Client: The target is a HEPN domain-containing protein from Mycobacteriaceae: TCRDGSKYHVALELYVAHLTEQQARVRFILLVIAMEALADKSPKHQVALDLLTRWKQELETEKVKYNDPSEEYYSLQALSNEIDFRGEDSIGNQIRKLFAGLPGTSDEERAELQRRAVRVYHKRSKLVHDGFLPPEELPGLEAEARELLETLFLAAIQQSKPADDRFRIEIEDPPGPRS

The starting minibinder is: SEALGRELLAAIRDYAAALRELRASGRDDVADLRLVIPLTGDERVLRAAIRAIRRQVRRLRRRLRR

A model of the two together, with the target as the first chain:
Amino acid sequence: TCRDGSKYHVALELYVAHLTEQQARVRFILLVIAMEALADKSPKHQVALDLLTRWKQELETEKVKYNDPSEEYYSLQALSNEIDFRGEDSIGNQIRKLFAGLPGTSDEERAELQRRAVRVYHKRSKLVHDGFLPPEELPGLEAEARELLETLFLAAIQQSKPADDRFRIEIEDPPGPRS
Amino acid sequence: SEALGRELLAAIRDYAAALRELRASGRDDVADLRLVIPLTGDERVLRAAIRAIRRQVRRLRRRLRR
Repeated sequence: TCRDGSKYHVALELYVAHLTEQQARVRFILLVIAMEALADKSPKHQVALDLLTRWKQELETEKVKYNDPSEEYYSLQALSNEIDFRGEDSIGNQIRKLFAGLPGTSDEERAELQRRAVRVYHKRSKLVHDGFLPPEELPGLEAEARELLETLFLAAIQQSKPADDRFRIEIEDPPGPRS
Repeated sequence: SEALGRELLAAIRDYAAALRELRASGRDDVADLRLVIPLTGDERVLRAAIRAIRRQVRRLRRRLRR
């Protein structure tokens, strides 16, 4: 079983699901989730990791100036714990990297695709966390997200070799609420 | 074979449109319909898949007319 096939199977299922979804907000979210499914986890660049290390060291030095327990101590400990989680690259940047590596495209095309991917992900993040996007923006965002995801599918088709044609994806209709 | 890839995606969109119409008509018991989507550069396989998806679209649309 091919691991790449599992990611594309999930992404294609979400793509088909979005095509049948009635709500614009949900269609947009499904498209971005499909791109997340294709993305690889990665750490931040070493420059950022070095800063996180320095900040953690400064926090530990500051924390010992306060009693345990104290509000100051607990707040600094909480911040120190947050730094521990910041070493992985953001999901938005992980999605961006899908487009940085596209074969058969010019540097300018890849840069533009990356900018669009970052923008689309930031809007999805805003919708999820704030619960709101202006309704007039949704059709354009949905179209942009769809074009980005379709670009990744087309690239996958163009990169496939005859030996990879056993790589097949079946998509069934989700069963509706019935009987 | 970029053109065939785009044609495949268009066929998938047509399938989804037919499915939406069927569900809107109250005939949403389509769980026994299957769609096979190959991700391959082999043009013979892509053309066969596109034809198969288009046959399913026609089947769904005939059910709508009943």

Consultant: The structures and binding effects here are plausible, but all are computed rather than measured.

Client: In the binder, R20 rests on target T20, and R23 grazes target T20, D173 and P174. Does R20Y+R23M weaken or strengthen the association?

Consultant: It is predicted to weaken it, so the parent stays. Tyrosine still meets target T20, but methionine finds no lasting contact. Arginine may suit this polar edge better, though neither swap is isolated.

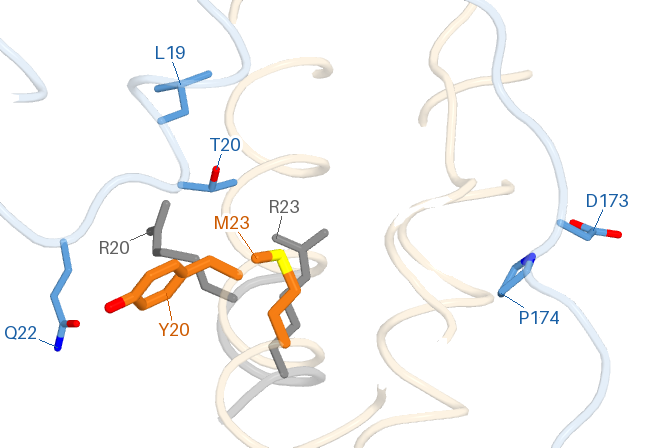
R20Y+R23M near target L19, T20, Q22, D173 and P174, with old side chains gray, new ones orange and target residues blue. Dashes in these pictures mark polar contacts in a single prediction; the text goes by what most predictions agree on, which may be fewer bonds.

Client: Binder R13 lies on target L19 and salt-bridges target E150; binder L33 brushes target D173. Would R13H+L33R be a stronger or weaker candidate?

Consultant: Stronger, by prediction, and it becomes the parent. Histidine keeps target L19 and hydrogen-bonds to target Y15 and E150, while the new arginine skims target I171, E172 and D173. Either the hydrogen bonds or positive charge beside that acidic stretch could help.

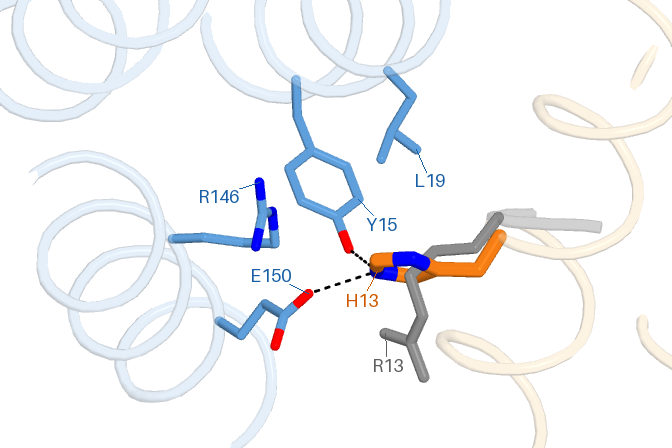
R13H with target Y15, L19, R146 and E150.

Client: Binder G5 just reaches target L154 and I157, and binder T40 skims target I157 and the loop around K161. What is expected of G5R+T40G?

Consultant: Likely much poorer binding than the parent's. No reliable bound arrangement emerges. Arginine may crowd the target helix, or glycine may loosen the binder's loop.

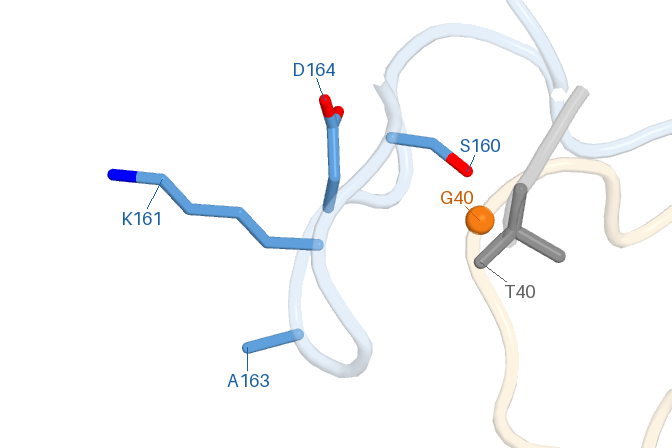
T40G with target S160, K161, A163 and D164.

Client: Binder D32 grazes target D173 and P174, while binder L39 nestles among target Y8, L12, I157 and F167. Is D32V+L39Q likely to harm binding?

Consultant: Yes, severely, in the prediction, with no convincing placement on the target. A polar amide in that hydrophobic pocket is a plausible cause, though the valine may contribute.

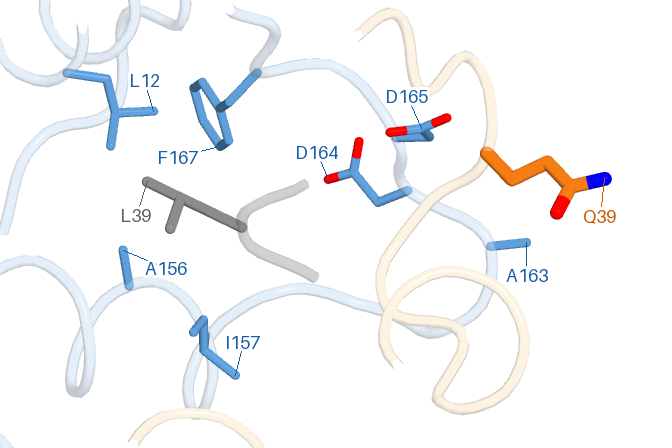
L39Q laid onto the parent's pose, with target L12, A156, I157 and F167.

Client: Binder D14 and L22, in the first helix, make no lasting target contact. Would D14E+L22A make the complex more or less stable?

Consultant: More stable, as modelled, and both swaps carry forward. Neither new residue engages the target steadily, and binder D42 loses its contact with target P162, so the contacts don't explain the gain.

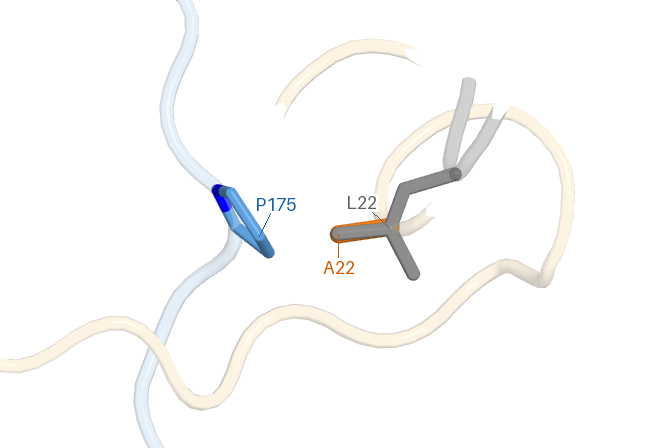
L22A with target P175.

Client: Binder E2 brushes target L154 and Q158; binder L39 fills its pocket, which includes target F153. What happens to binding with E2Q+L39K?

Consultant: It is expected to fall sharply, and the mutant has no dependable pose. Burying lysine's charge among hydrophobic side chains is probably costly, although the glutamine's share is unknown.

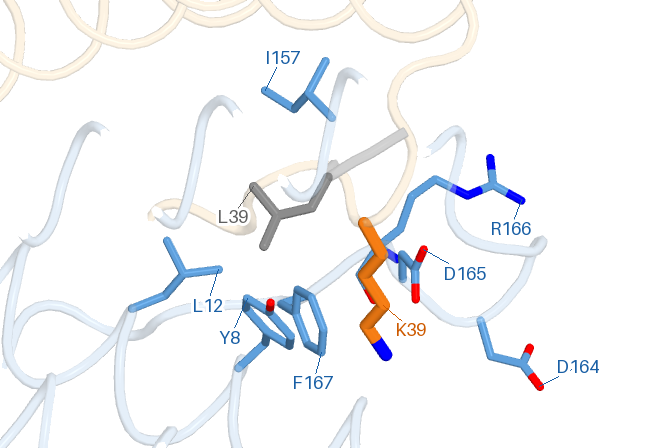
L39K laid onto the parent's pose, with target Y8, L12, I157 and F167.

Client: Binder G5 lightly touches target L154 and I157, as binder T40 does target I157 and K161. Does G5L+T40L weaken or strengthen the association?

Consultant: It weakens the predicted association greatly, leaving no trustworthy complex. Binder position 5 may lack room for either leucine or arginine, but both of those mutants also replace T40.

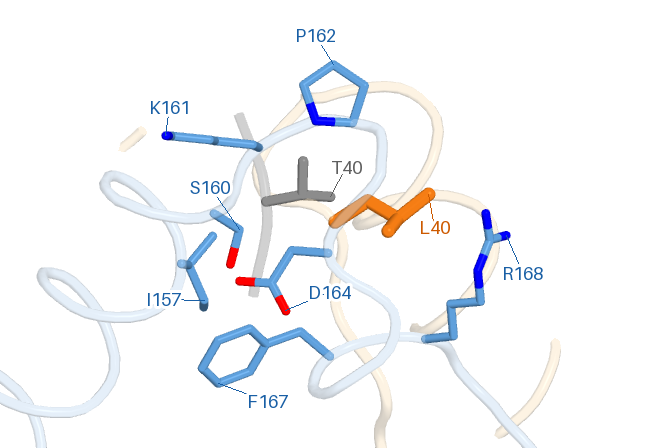
T40L with target I157, S160, K161, P162 and D164.

Client: Binder Y15 leans on target I171; binder L60, in the second helix, has no regular target contact. Would Y15F+L60F be a stronger or weaker candidate?

Consultant: Stronger, the prediction suggests, making it the new parent. Binder F15 keeps target I171, and binder F60 stays off the interface. Binder R23 gains a hydrogen bond to target E172's backbone and contact with P174, while binder V36 leaves target R168. Dropping the hydroxyl may suit the nonpolar neighbour, but either swap could be responsible.

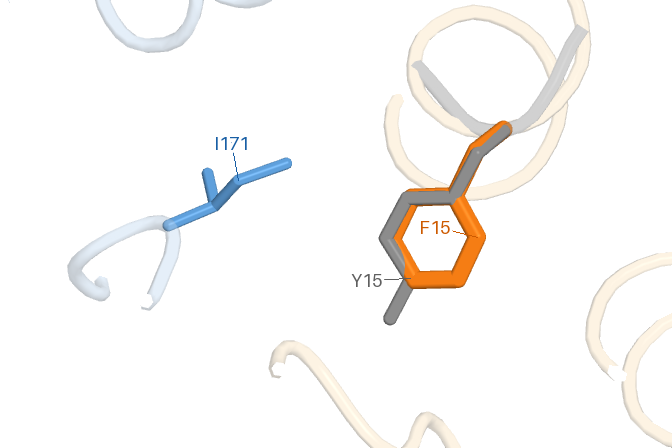
Y15F with target I171.

Client: Besides filling its pocket, binder L39 bonds through its backbone to target S160 and D165. Binder T40 hydrogen-bonds to target A163's backbone. How should L39F+T40G compare with the parent?

Consultant: Binding is predicted to be badly impaired. The binder shifts: phenylalanine meets target Y8, A156 and I157 but misses L12, F153 and F167, and both new residues make backbone bonds to target S160. Despite fresh contacts elsewhere, binder H13 loses target E150 and binder F15 loses target I171. The ring may fit the pocket poorly, or glycine may slacken the loop.

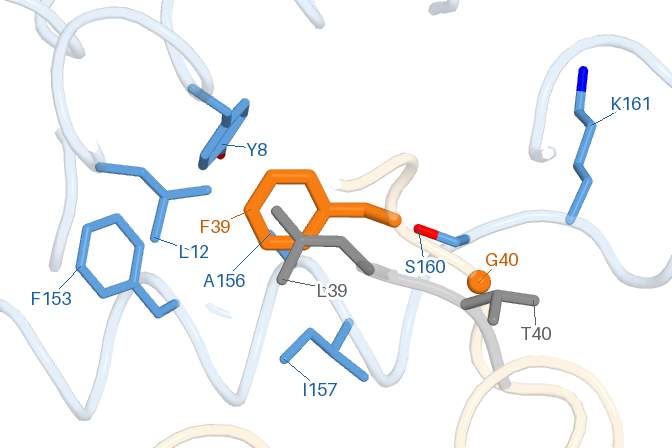
L39F+T40G with target Y8, L12, F153, A156, I157 and S160.

Client: On the binder's strand, L35 pairs backbones with target I169, and V36 rests against target R166. Is L35E+V36D likely to be harmful?

Consultant: Yes, very harmful by prediction, with no credible docking. Adjacent carboxylates may destabilize the strand pairing, since aspartate is a much poorer strand former than valine.

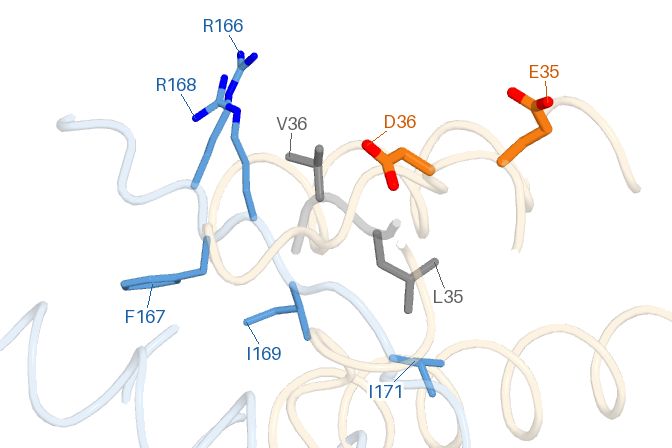
L35E+V36D laid onto the parent's pose, with target R166, F167, R168, I169 and I171.

Client: Binder A16 sits against target L19, and L46 in the binder's second helix grazes target I157. Would A16L+L46E make the complex more or less stable?

Consultant: Far less stable, as computed, and its geometry is uncertain. Leucine may overfill the space beside target L19, while glutamate brings charge near a hydrophobic surface.

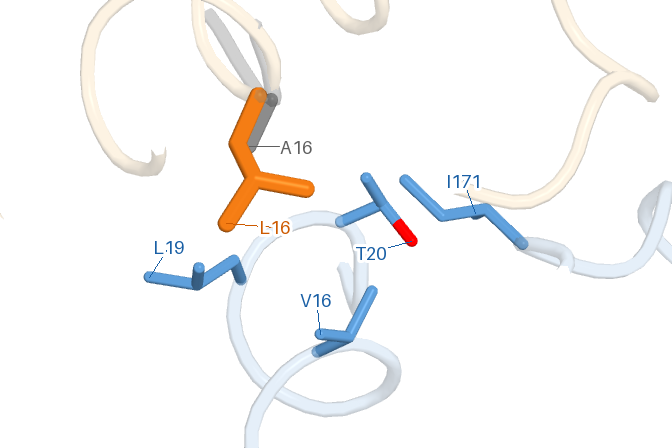
A16L laid onto the parent's pose, with target V16, L19, T20 and I171.

Client: Binder E2 skims target L154 and Q158, and binder L46 just reaches target I157. What happens to binding with E2F+L46F?

Consultant: Predicted binding drops steeply. The rings settle on target L154 and I157 respectively, and binder R34 gains a salt bridge to target E170. However, binder R23 loses target T20, E172 and P174, which may outweigh the added contacts.

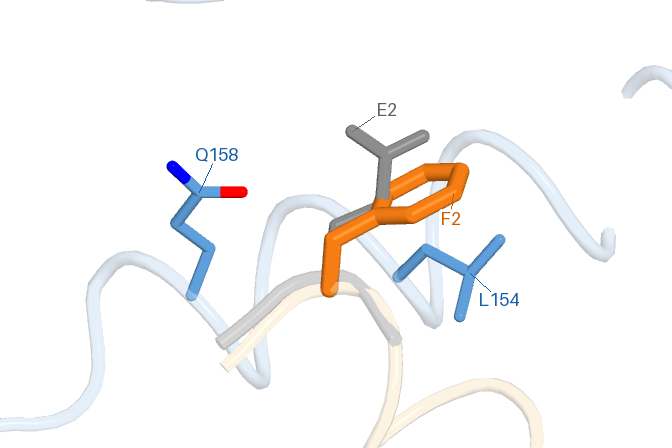
E2F with target L154 and Q158.

Client: Binder R33 salt-bridges target E170 and D173, and both rests on and hydrogen-bonds to I171. Binder L35 pairs with target I169. Does R33I+L35E weaken or strengthen the association?

Consultant: It weakens it greatly, in the model. The binder shifts, with isoleucine keeping only the packing against target I171 and glutamate brushing target H9. Binder H13 and R23 also lose hydrogen bonds. The missing salt bridges and strand pairing probably help hold the parent in place.

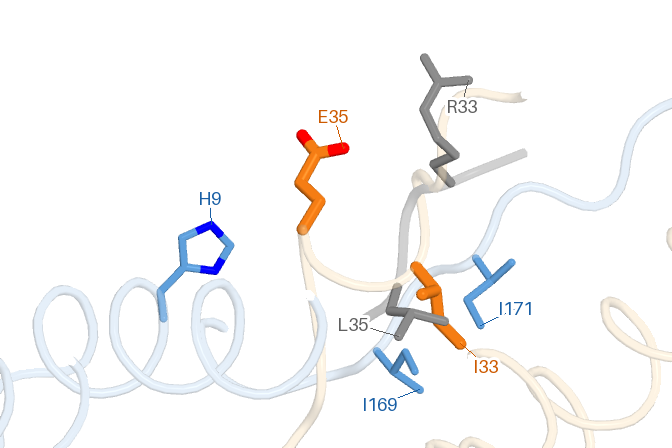
R33I+L35E with target H9, I169 and I171, the parent laid onto the mutant's pose.

Client: Binder R6 lies on target L154, and binder A16 on target L19. Would R6W+A16I be a stronger or weaker candidate?

Consultant: Much weaker, it seems from the prediction. The binder docks differently, with tryptophan against target I157, K161, P162 and F167, and isoleucine against target Y15, E150, F153 and L154. As with leucine, bulk at binder position 16 may spoil the original fit, though tryptophan could too.

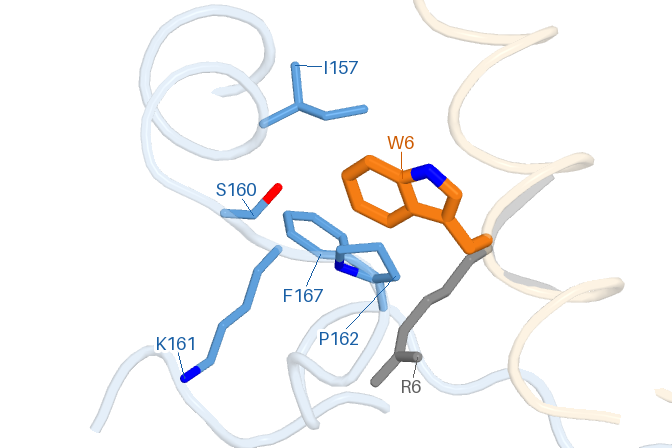
R6W with target I157, S160, K161, P162 and F167, the parent laid onto the mutant's pose.

Client: Binder R34 leans on target E170, and binder G41 shares a backbone hydrogen bond with target I157. What is expected of R34N+G41W?

Consultant: Binding is expected to be far poorer than the parent's. Asparagine holds no lasting contact. Tryptophan meets target L12, I157 and S160, its backbone bonding to S160 instead. Binder R23 loses target P174, and binder R33 its bridge to target D173. The bulky ring may disturb the loop, or the shorter asparagine may leave the strand less supported.

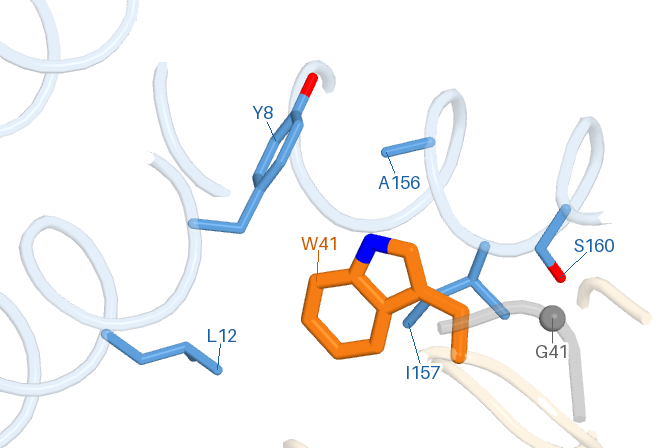
G41W with target Y8, L12, A156, I157 and S160, the parent laid onto the mutant's pose.

Client: Which design comes out best?

Consultant: The one carrying R13H+D14E+Y15F+L22A+L33R+L60F, predicted to bind far better than the start: SEALGRELLAAIHEFAAALREARASGRDDVADRRLVIPLTGDERVLRAAIRAIRRQVRRFRRRLRR

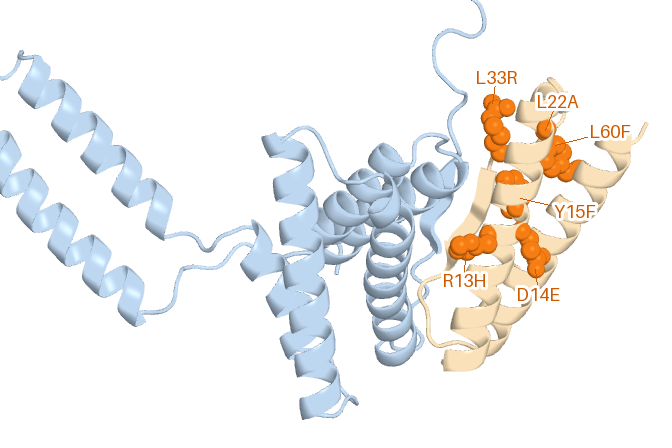
The whole final complex, target pale blue and binder pale orange, with side chains that differ from the start as orange spheres.

Client: What does this target want from a binder?

Consultant: The swaps come in pairs, so individual preferences are inferences. Along the binder's first helix, the predictions favor R6 and L9 against target L154, histidine at 13 bonding to target Y15 and E150, and a small residue at 16 against target L19. Hydrophobic binder F15 and L19 cover target I171, while binder arginines at 20, 23 and 33 engage target T20 and the acidic stretch from E170 to D173.

They also favor a strand pairing binder R33, L35 and I37 with the backbone of target I171, I169 and F167, followed by leucine at binder position 39 in the pocket of target Y8, L12, F153, I157 and F167. Binder T40 and G41 add hydrogen bonds beside it. In the binder, they disfavor polar, charged or aromatic replacements at 39, acids at 35 and 36, and extra bulk at 5, 16 or 41.